# Recognition of an ArsR-type protein by a helical minibinder

The binder covers a largely helical surface of its target, an HTH arsR-type domain-containing protein. Leucine, isoleucine, valine and phenylalanine make much of this surface hydrophobic, while acidic residues and lysines offer partners for hydrogen bonds and salt bridges.

Target sequence: MNVTTNRSQAIESAIESLDGTFFKALCEPPRVAVLKRVMQLGRADVTAIAADLPQERSVVSRHLQVLLDAGIVRATKVGRQMFYEVDGPAIVKRLEDILHHTKSIALLCCPGGSR

Starting binder, 73 residues long: HSEAELERLRELEAELDEIIEEMLSIREKFAEFFEKMGRGEKPDVDYLERLLREFRERVQMLIAVLKEVLAIQ

Predicted starting complex, target first:
Amino acid sequence: MNVTTNRSQAIESAIESLDGTFFKALCEPPRVAVLKRVMQLGRADVTAIAADLPQERSVVSRHLQVLLDAGIVRATKVGRQMFYEVDGPAIVKRLEDILHHTKSIALLCCPGGSR
Amino acid sequence: HSEAELERLRELEAELDEIIEEMLSIREKFAEFFEKMGRGEKPDVDYLERLLREFRERVQMLIAVLKEVLAIQ
Repeated sequence: MNVTTNRSQAIESAIESLDGTFFKALCEPPRVAVLKRVMQLGRADVTAIAADLPQERSVVSRHLQVLLDAGIVRATKVGRQMFYEVDGPAIVKRLEDILHHTKSIALLCCPGGSR
Repeated sequence: HSEAELERLRELEAELDEIIEEMLSIREKFAEFFEKMGRGEKPDVDYLERLLREFRERVQMLIAVLKEVLAIQ
């Protein structure tokens, strides 16, 4: 078994982990516009979020689902309505997880480094 | 590895360290932003978009560095 091969497999796995759903959810400008609107409103349902956006309600709802699945927003059910809000703690935790992975990867890629 | 390859790996390690430090700084700015928002301060949404973009750019730079390390390995 080759140490170089194991390190290469770890690097490939790390790249796949870094190129995850979190940043893919933020690549599309119309979806970022939806996120900004949620942040401005604080907590809001789809109708309120879509009111000042050029996108149709169904498109906004789809963007909210992608943001929800990525952990960028969270949803709360109040009665029969679904309300969305930015999940600040979850975003910070996701960034911390990415940084933790990055430090571990650096040790694998460059074993001569201190740490 | 050749001496040239070992030198390039050391340069890439330094680049990784720099990127990680920048990402840590941006993470702290995110934490401060959400703390202020939680206290009821009106969020500066353009600032948050800029922080998100800057962090994503560092992740893209990190991926590029890792791909170069992989090509040497």

Every structure here is a prediction, and every statement about binding is drawn from those predictions rather than from measurement. Each variant is made from and compared with the current lead, the best design so far. Initially this is the starting binder, which the calculation cannot place reliably on the target. Mutations always refer to the binder.

## 1. Arg56His

Arg56His, in the second helix, leaves predicted affinity about the same. Neither version settles into a reliable binding mode, so no contacts can be compared. The starting binder remains the current lead.

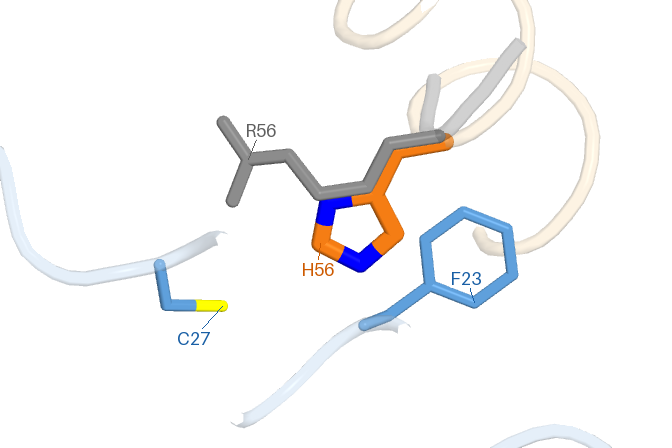
Arg56His with target Phe23 and Cys27, showing the old side chain in gray, the new in orange and target residues in blue. The close-ups each come from a single predicted structure, whose polar contacts are dashed; the text follows the consensus of the predictions, so the two can differ.

## 2. Val45Met

Val45Met is predicted to bind more weakly. A longer, flexible side chain replaces a compact one in the second helix, but the placement remains too uncertain to explain the loss.

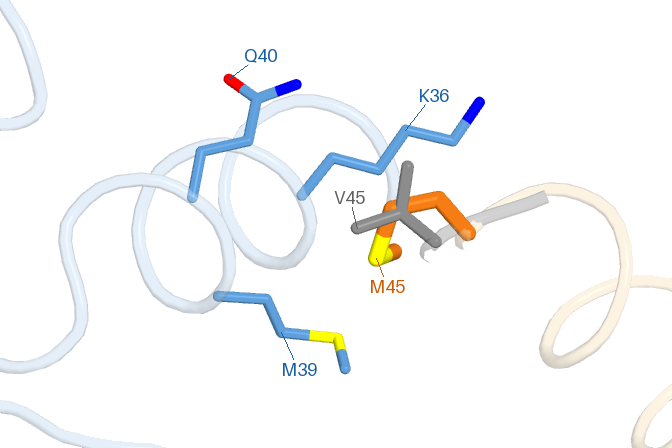
Val45Met with target Lys36, Met39 and Gln40.

## 3. Arg56His and Leu62Val

With Arg56His and Leu62Val together, predicted affinity increases greatly. The binder now has a defined position: its His56 hydrogen-bonds to target Asp19 and rests against Phe23, while its Val62 meets target Thr102. Since histidine alone changed little, the smaller residue at 62 appears necessary for the gain, perhaps letting the second helix seat properly. This variant becomes the current lead.

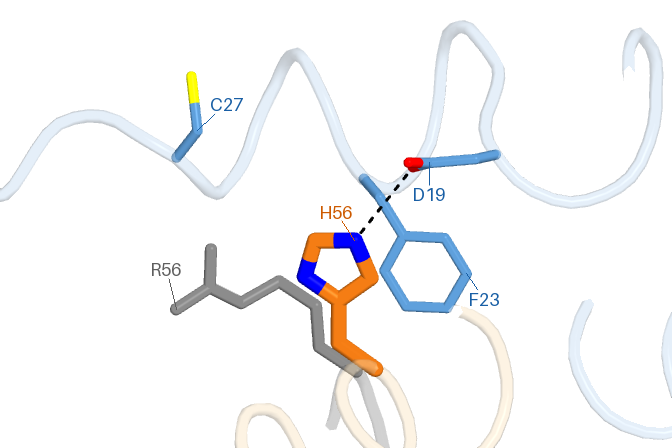
Arg56His with target Asp19, Phe23 and Cys27.

## 4. Arg27Asn

Arg27Asn, in the first helix, is disfavored by the calculation. Arginine forms a salt bridge with target Glu96 and lies against Leu99. The shorter asparagine instead touches target Leu95 and hydrogen-bonds to its backbone. Binder His56 also loses its hydrogen bond to Asp19, so the cost may extend beyond the mutated site.

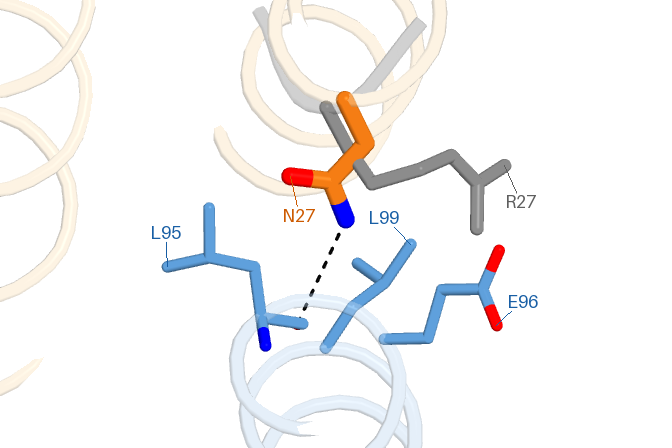
Arg27Asn with target Leu95, Glu96 and Leu99.

## 5. Arg27Ser and Glu49Tyr

The modelled interface deteriorates sharply with Arg27Ser and Glu49Tyr. Serine only grazes target Leu95 and Glu96. Tyrosine, in the second helix, keeps glutamate's contacts with target Val32 and Lys36 but lacks its charge. The salt bridges at both positions disappear, along with the His56 hydrogen bond and some packing on target Met39. Neither mutation can be blamed alone.

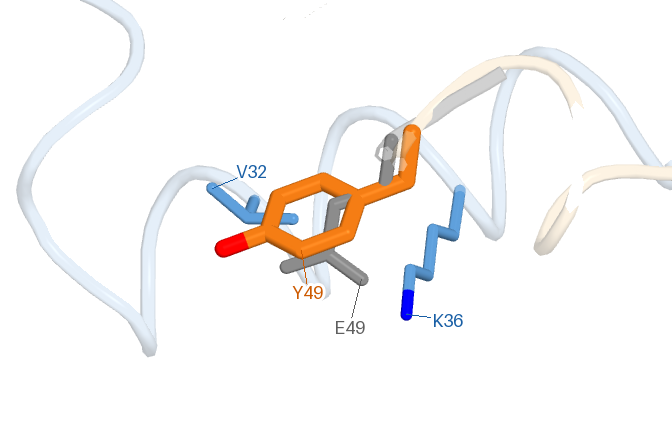
Glu49Tyr with target Val32 and Lys36.

## 6. Phe30Trp and Leu66Tyr

Phe30Trp with Leu66Tyr is predicted to bind far more weakly. Both larger side chains reach more of the target: tryptophan adds Ile91 to the Leu95 contact, and tyrosine adds Ala14, Leu18 and a hydrogen bond to the Thr102 backbone. However, binder Met37 and Lys67 lose packing, and His56 loses its hydrogen bond. The added bulk may disturb the fit elsewhere.

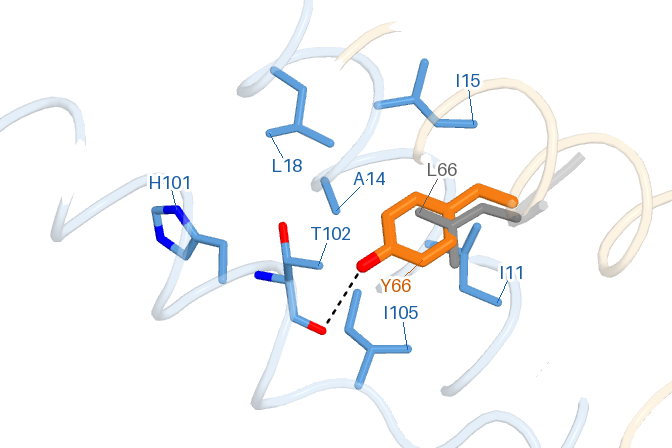
Leu66Tyr with target residues including Ile11, Ile15, Thr102 and Ile105.

## 7. His56Ser

Predicted affinity decreases steeply with His56Ser. Serine still touches target Phe23 but no longer contacts Asp19, and binder Ile63 parts from target Ile15. Histidine probably suits this site because its ring offers both a packing surface and a hydrogen-bond donor with enough reach.

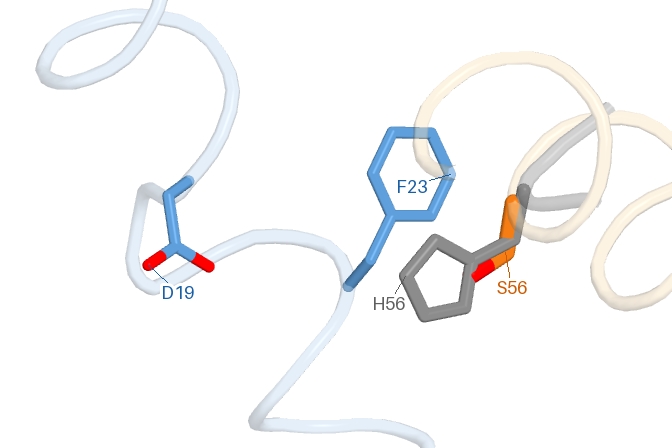
His56Ser with target Asp19 and Phe23.

## 8. Phe55Leu

Phe55Leu underperforms by a wide margin in silico. From the second helix, phenylalanine spans target Phe23, Leu95, Ile98 and Leu99. Leucine gives up Ile98 and Leu99, and the neighboring His56 loses its hydrogen bond. This broad hydrophobic patch seems to need the area of the ring.

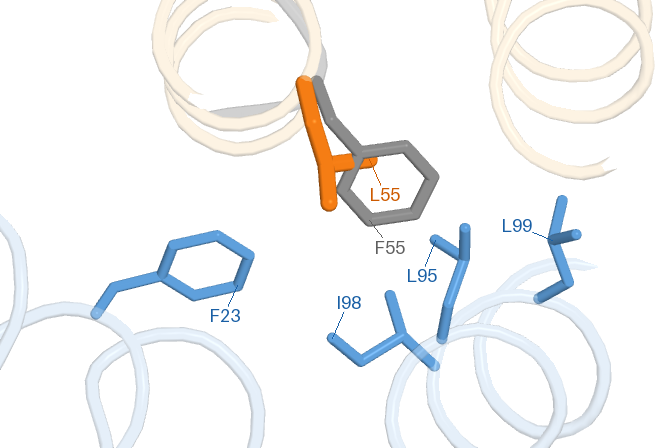
Phe55Leu with target Phe23, Leu95, Ile98 and Leu99.

## 9. Phe30Arg

The calculation strongly disfavors Phe30Arg. Phenylalanine in the first helix rests on target Leu95, whereas the arginine variant cannot be placed with confidence. A long cationic side chain may fit this nonpolar spot poorly, though no reliable contacts confirm it.

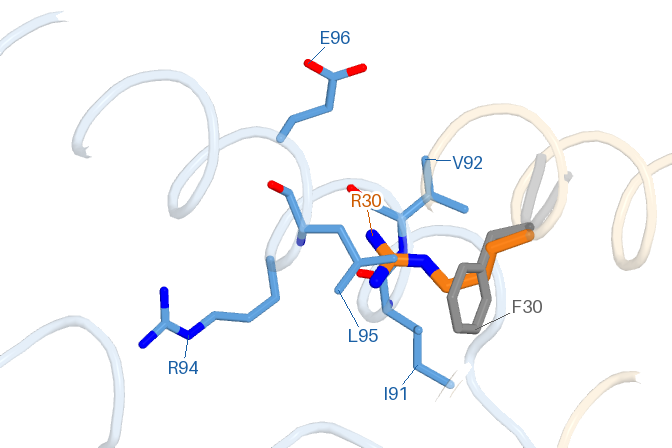
Phe30Arg, laid onto the earlier design's pose, with target Ile91, Val92, Arg94, Leu95 and Glu96.

## 10. Val59Ile

Val59Ile is predicted to bind much more weakly. Valine, in the second helix, sits against target Leu18 and Phe23. Isoleucine keeps Leu18 but trades Phe23 for Ile98, and binder His56 loses its bond to Asp19. So large an effect from one extra carbon suggests a tight fit.

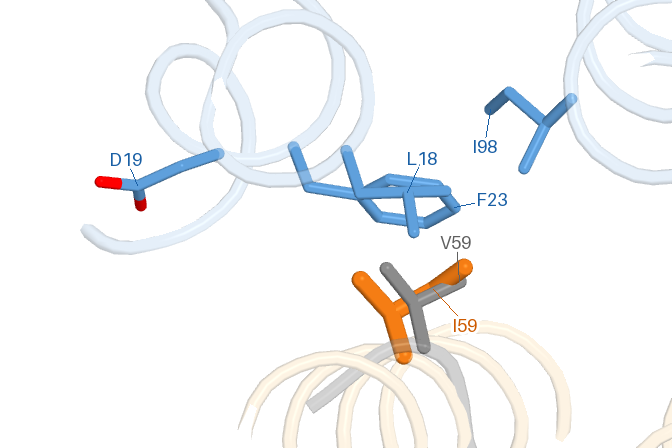
Val59Ile with target Leu18, Asp19, Phe23 and Ile98.

## 11. Glu13Ile and Val45Gln

Combining Glu13Ile with Val45Gln greatly decreases predicted affinity. In the current lead, Glu13 in the first helix touches target Cys110, and Val45 nestles against target Lys36, Met39 and Gln40. The variant has no dependable binding mode, and the two effects cannot be separated.

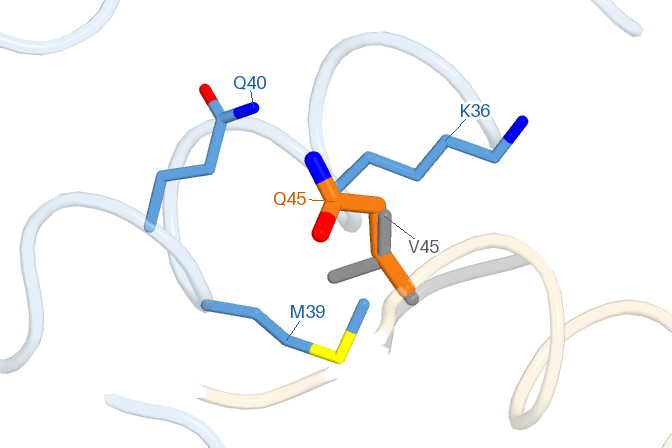
Val45Gln with target Lys36, Met39 and Gln40.

## 12. Arg27Asn, Phe30Leu and His56Ser

The variant carrying Arg27Asn, Phe30Leu and His56Ser underperforms in silico. Asparagine exchanges the salt bridge to target Glu96 for a hydrogen bond to the Val92 backbone, leucine only brushes Val92 and Leu95, and serine loses Asp19. The contacts do not explain why the decline is milder than with His56Ser alone.

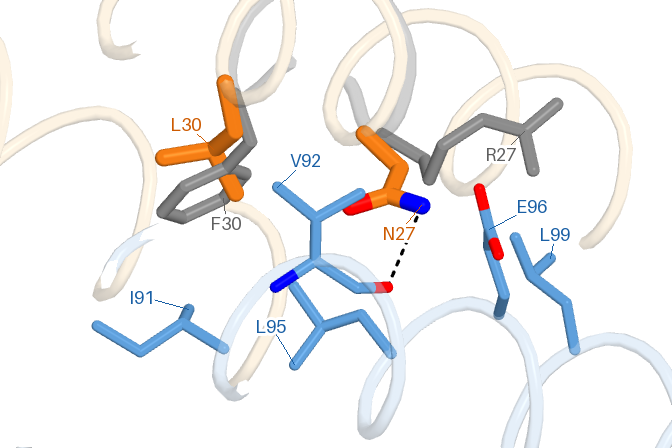
Arg27Asn and Phe30Leu with target Ile91, Val92, Leu95, Glu96 and Leu99.

## 13. Ile20Leu and Arg27His

With Ile20Leu and Arg27His, the modelled interface deteriorates. Leucine, in the first helix, preserves isoleucine's contacts with target Thr102 and Lys103. Histidine gains packing on target Val92 and Leu95 and a hydrogen bond to the Val92 backbone, but forfeits the Glu96 salt bridge. Either mutation could be responsible.

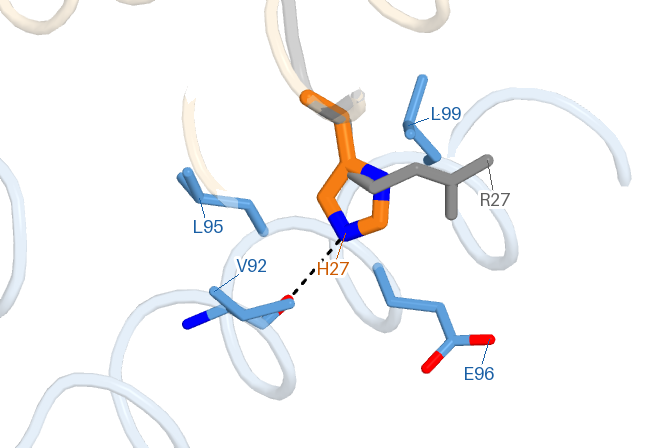
Arg27His with target Val92, Leu95, Glu96 and Leu99.

## 14. Arg27Ala

Arg27Ala is predicted to bind more tightly and becomes the current lead. Alanine gives up target Glu96 and Leu99 and makes no lasting contact, so the contacts do not account for the gain. The salt bridge is evidently dispensable. Alanine and arginine both favor helices more than asparagine, serine or histidine do, which may contribute to the pattern at this position.

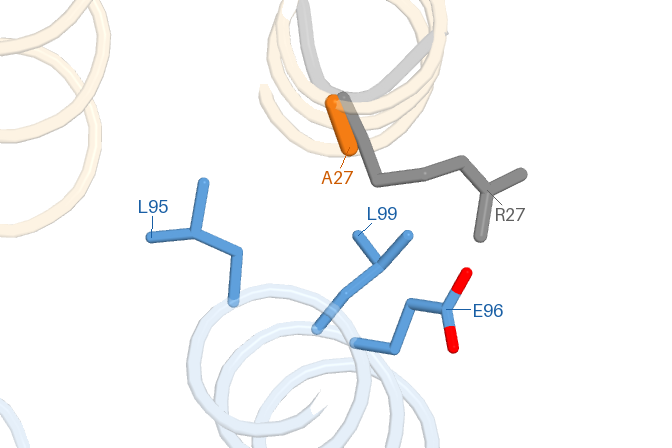
Arg27Ala with target Leu95, Glu96 and Leu99.

## 15. Ile20Tyr

Predicted affinity decreases with Ile20Tyr. The ring retains target Thr102 and Lys103 and adds Leu99, and new contacts appear near the binder's N-terminus. Meanwhile binder His56 leaves Asp19, and binder Leu52 leaves target Phe22. The larger side chain may shift the binder at the second helix's expense.

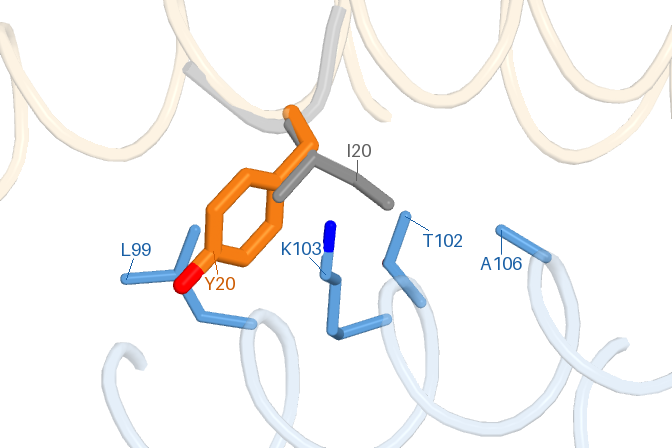
Ile20Tyr with target Leu99, Thr102, Lys103 and Ala106.

## 16. Arg10Tyr, Phe30Asp and Leu66Glu

Arg10Tyr, Phe30Asp and Leu66Glu together leave predicted affinity essentially unchanged, and the current lead stays. Tyrosine gives the first helix a new contact with target Pro111, aspartate still touches Leu95, and glutamate keeps Ile15 and Ile105 but loses Ile11. Charges beside hydrophobic residues are usually costly, and the contacts do not establish why these are tolerated.

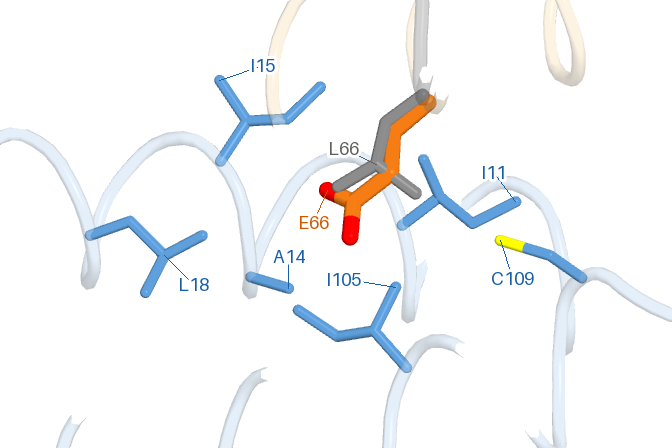
Leu66Glu with target residues including Ile11, Ile15 and Ile105.

## 17. Leu16Arg, Ala27Arg and Phe33Arg

Leu16Arg, Ala27Arg and Phe33Arg, all in the first helix, are jointly favored by the calculation and carried forward. Arg16 touches target Ala106 as leucine did. Arg27 restores the salt bridge to target Glu96 and lies along Leu95 and Leu99, while Arg33 gives up phenylalanine's contact with target Met39. Nearby packing rearranges, with binder Phe30 gaining target Val92 and binder Leu52 trading target Phe22 for Leu95. No single mutation can be credited.

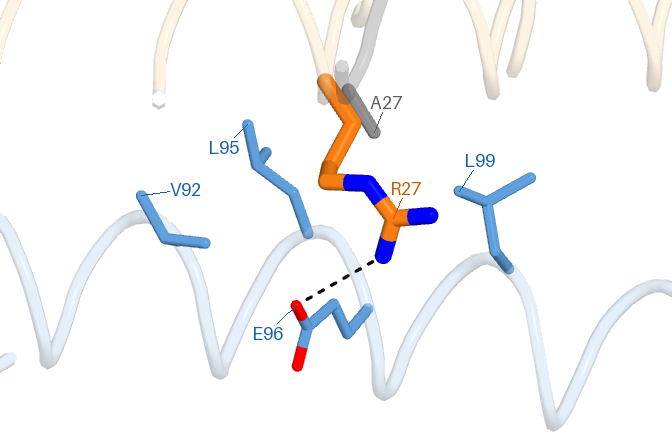
Ala27Arg with target Val92, Leu95, Glu96 and Leu99.

## What the target wants from a binder

Variant 17 is the best design overall. It differs from the start by Leu16Arg, Phe33Arg, Arg56His and Leu62Val, and is predicted to bind far more tightly, with a confidently modelled interface.

Final sequence: HSEAELERLRELEAERDEIIEEMLSIREKFAERFEKMGRGEKPDVDYLERLLREFHERVQMVIAVLKEVLAIQ

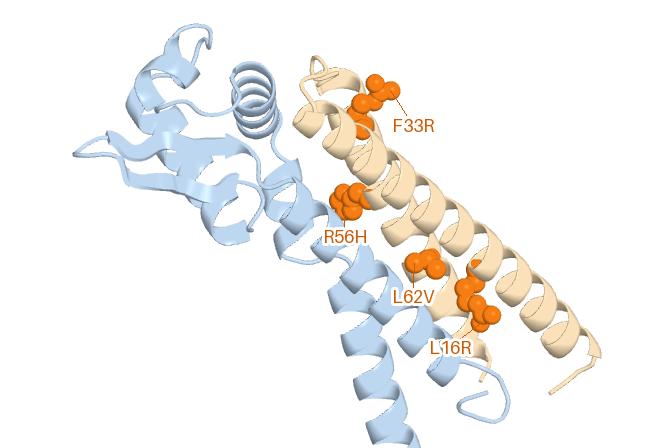
The final complex, with the target in pale blue, the binder in pale orange and side chains that differ from the start as orange spheres.

The predictions favor a closely fitted second helix: a broad aromatic ring at 55 for the patch around target Phe23 and Leu95, histidine at 56 for target Asp19, and compact valines at 59 and 62. On either side, the best design keeps Leu66 against target Ile15, and Val45 and Glu49 against target Lys36, although their separate contributions are less certain.

On the first helix, the predictions prefer isoleucine to tyrosine at 20, phenylalanine to arginine at 30, and alanine or arginine to asparagine at 27. They argue against smaller side chains at 55 and 56, and against extra bulk at 20, at 59, or at 30 and 66 together. Every variant that breaks the hydrogen bond between binder His56 and target Asp19 is predicted to bind more weakly, whatever contacts it gains elsewhere.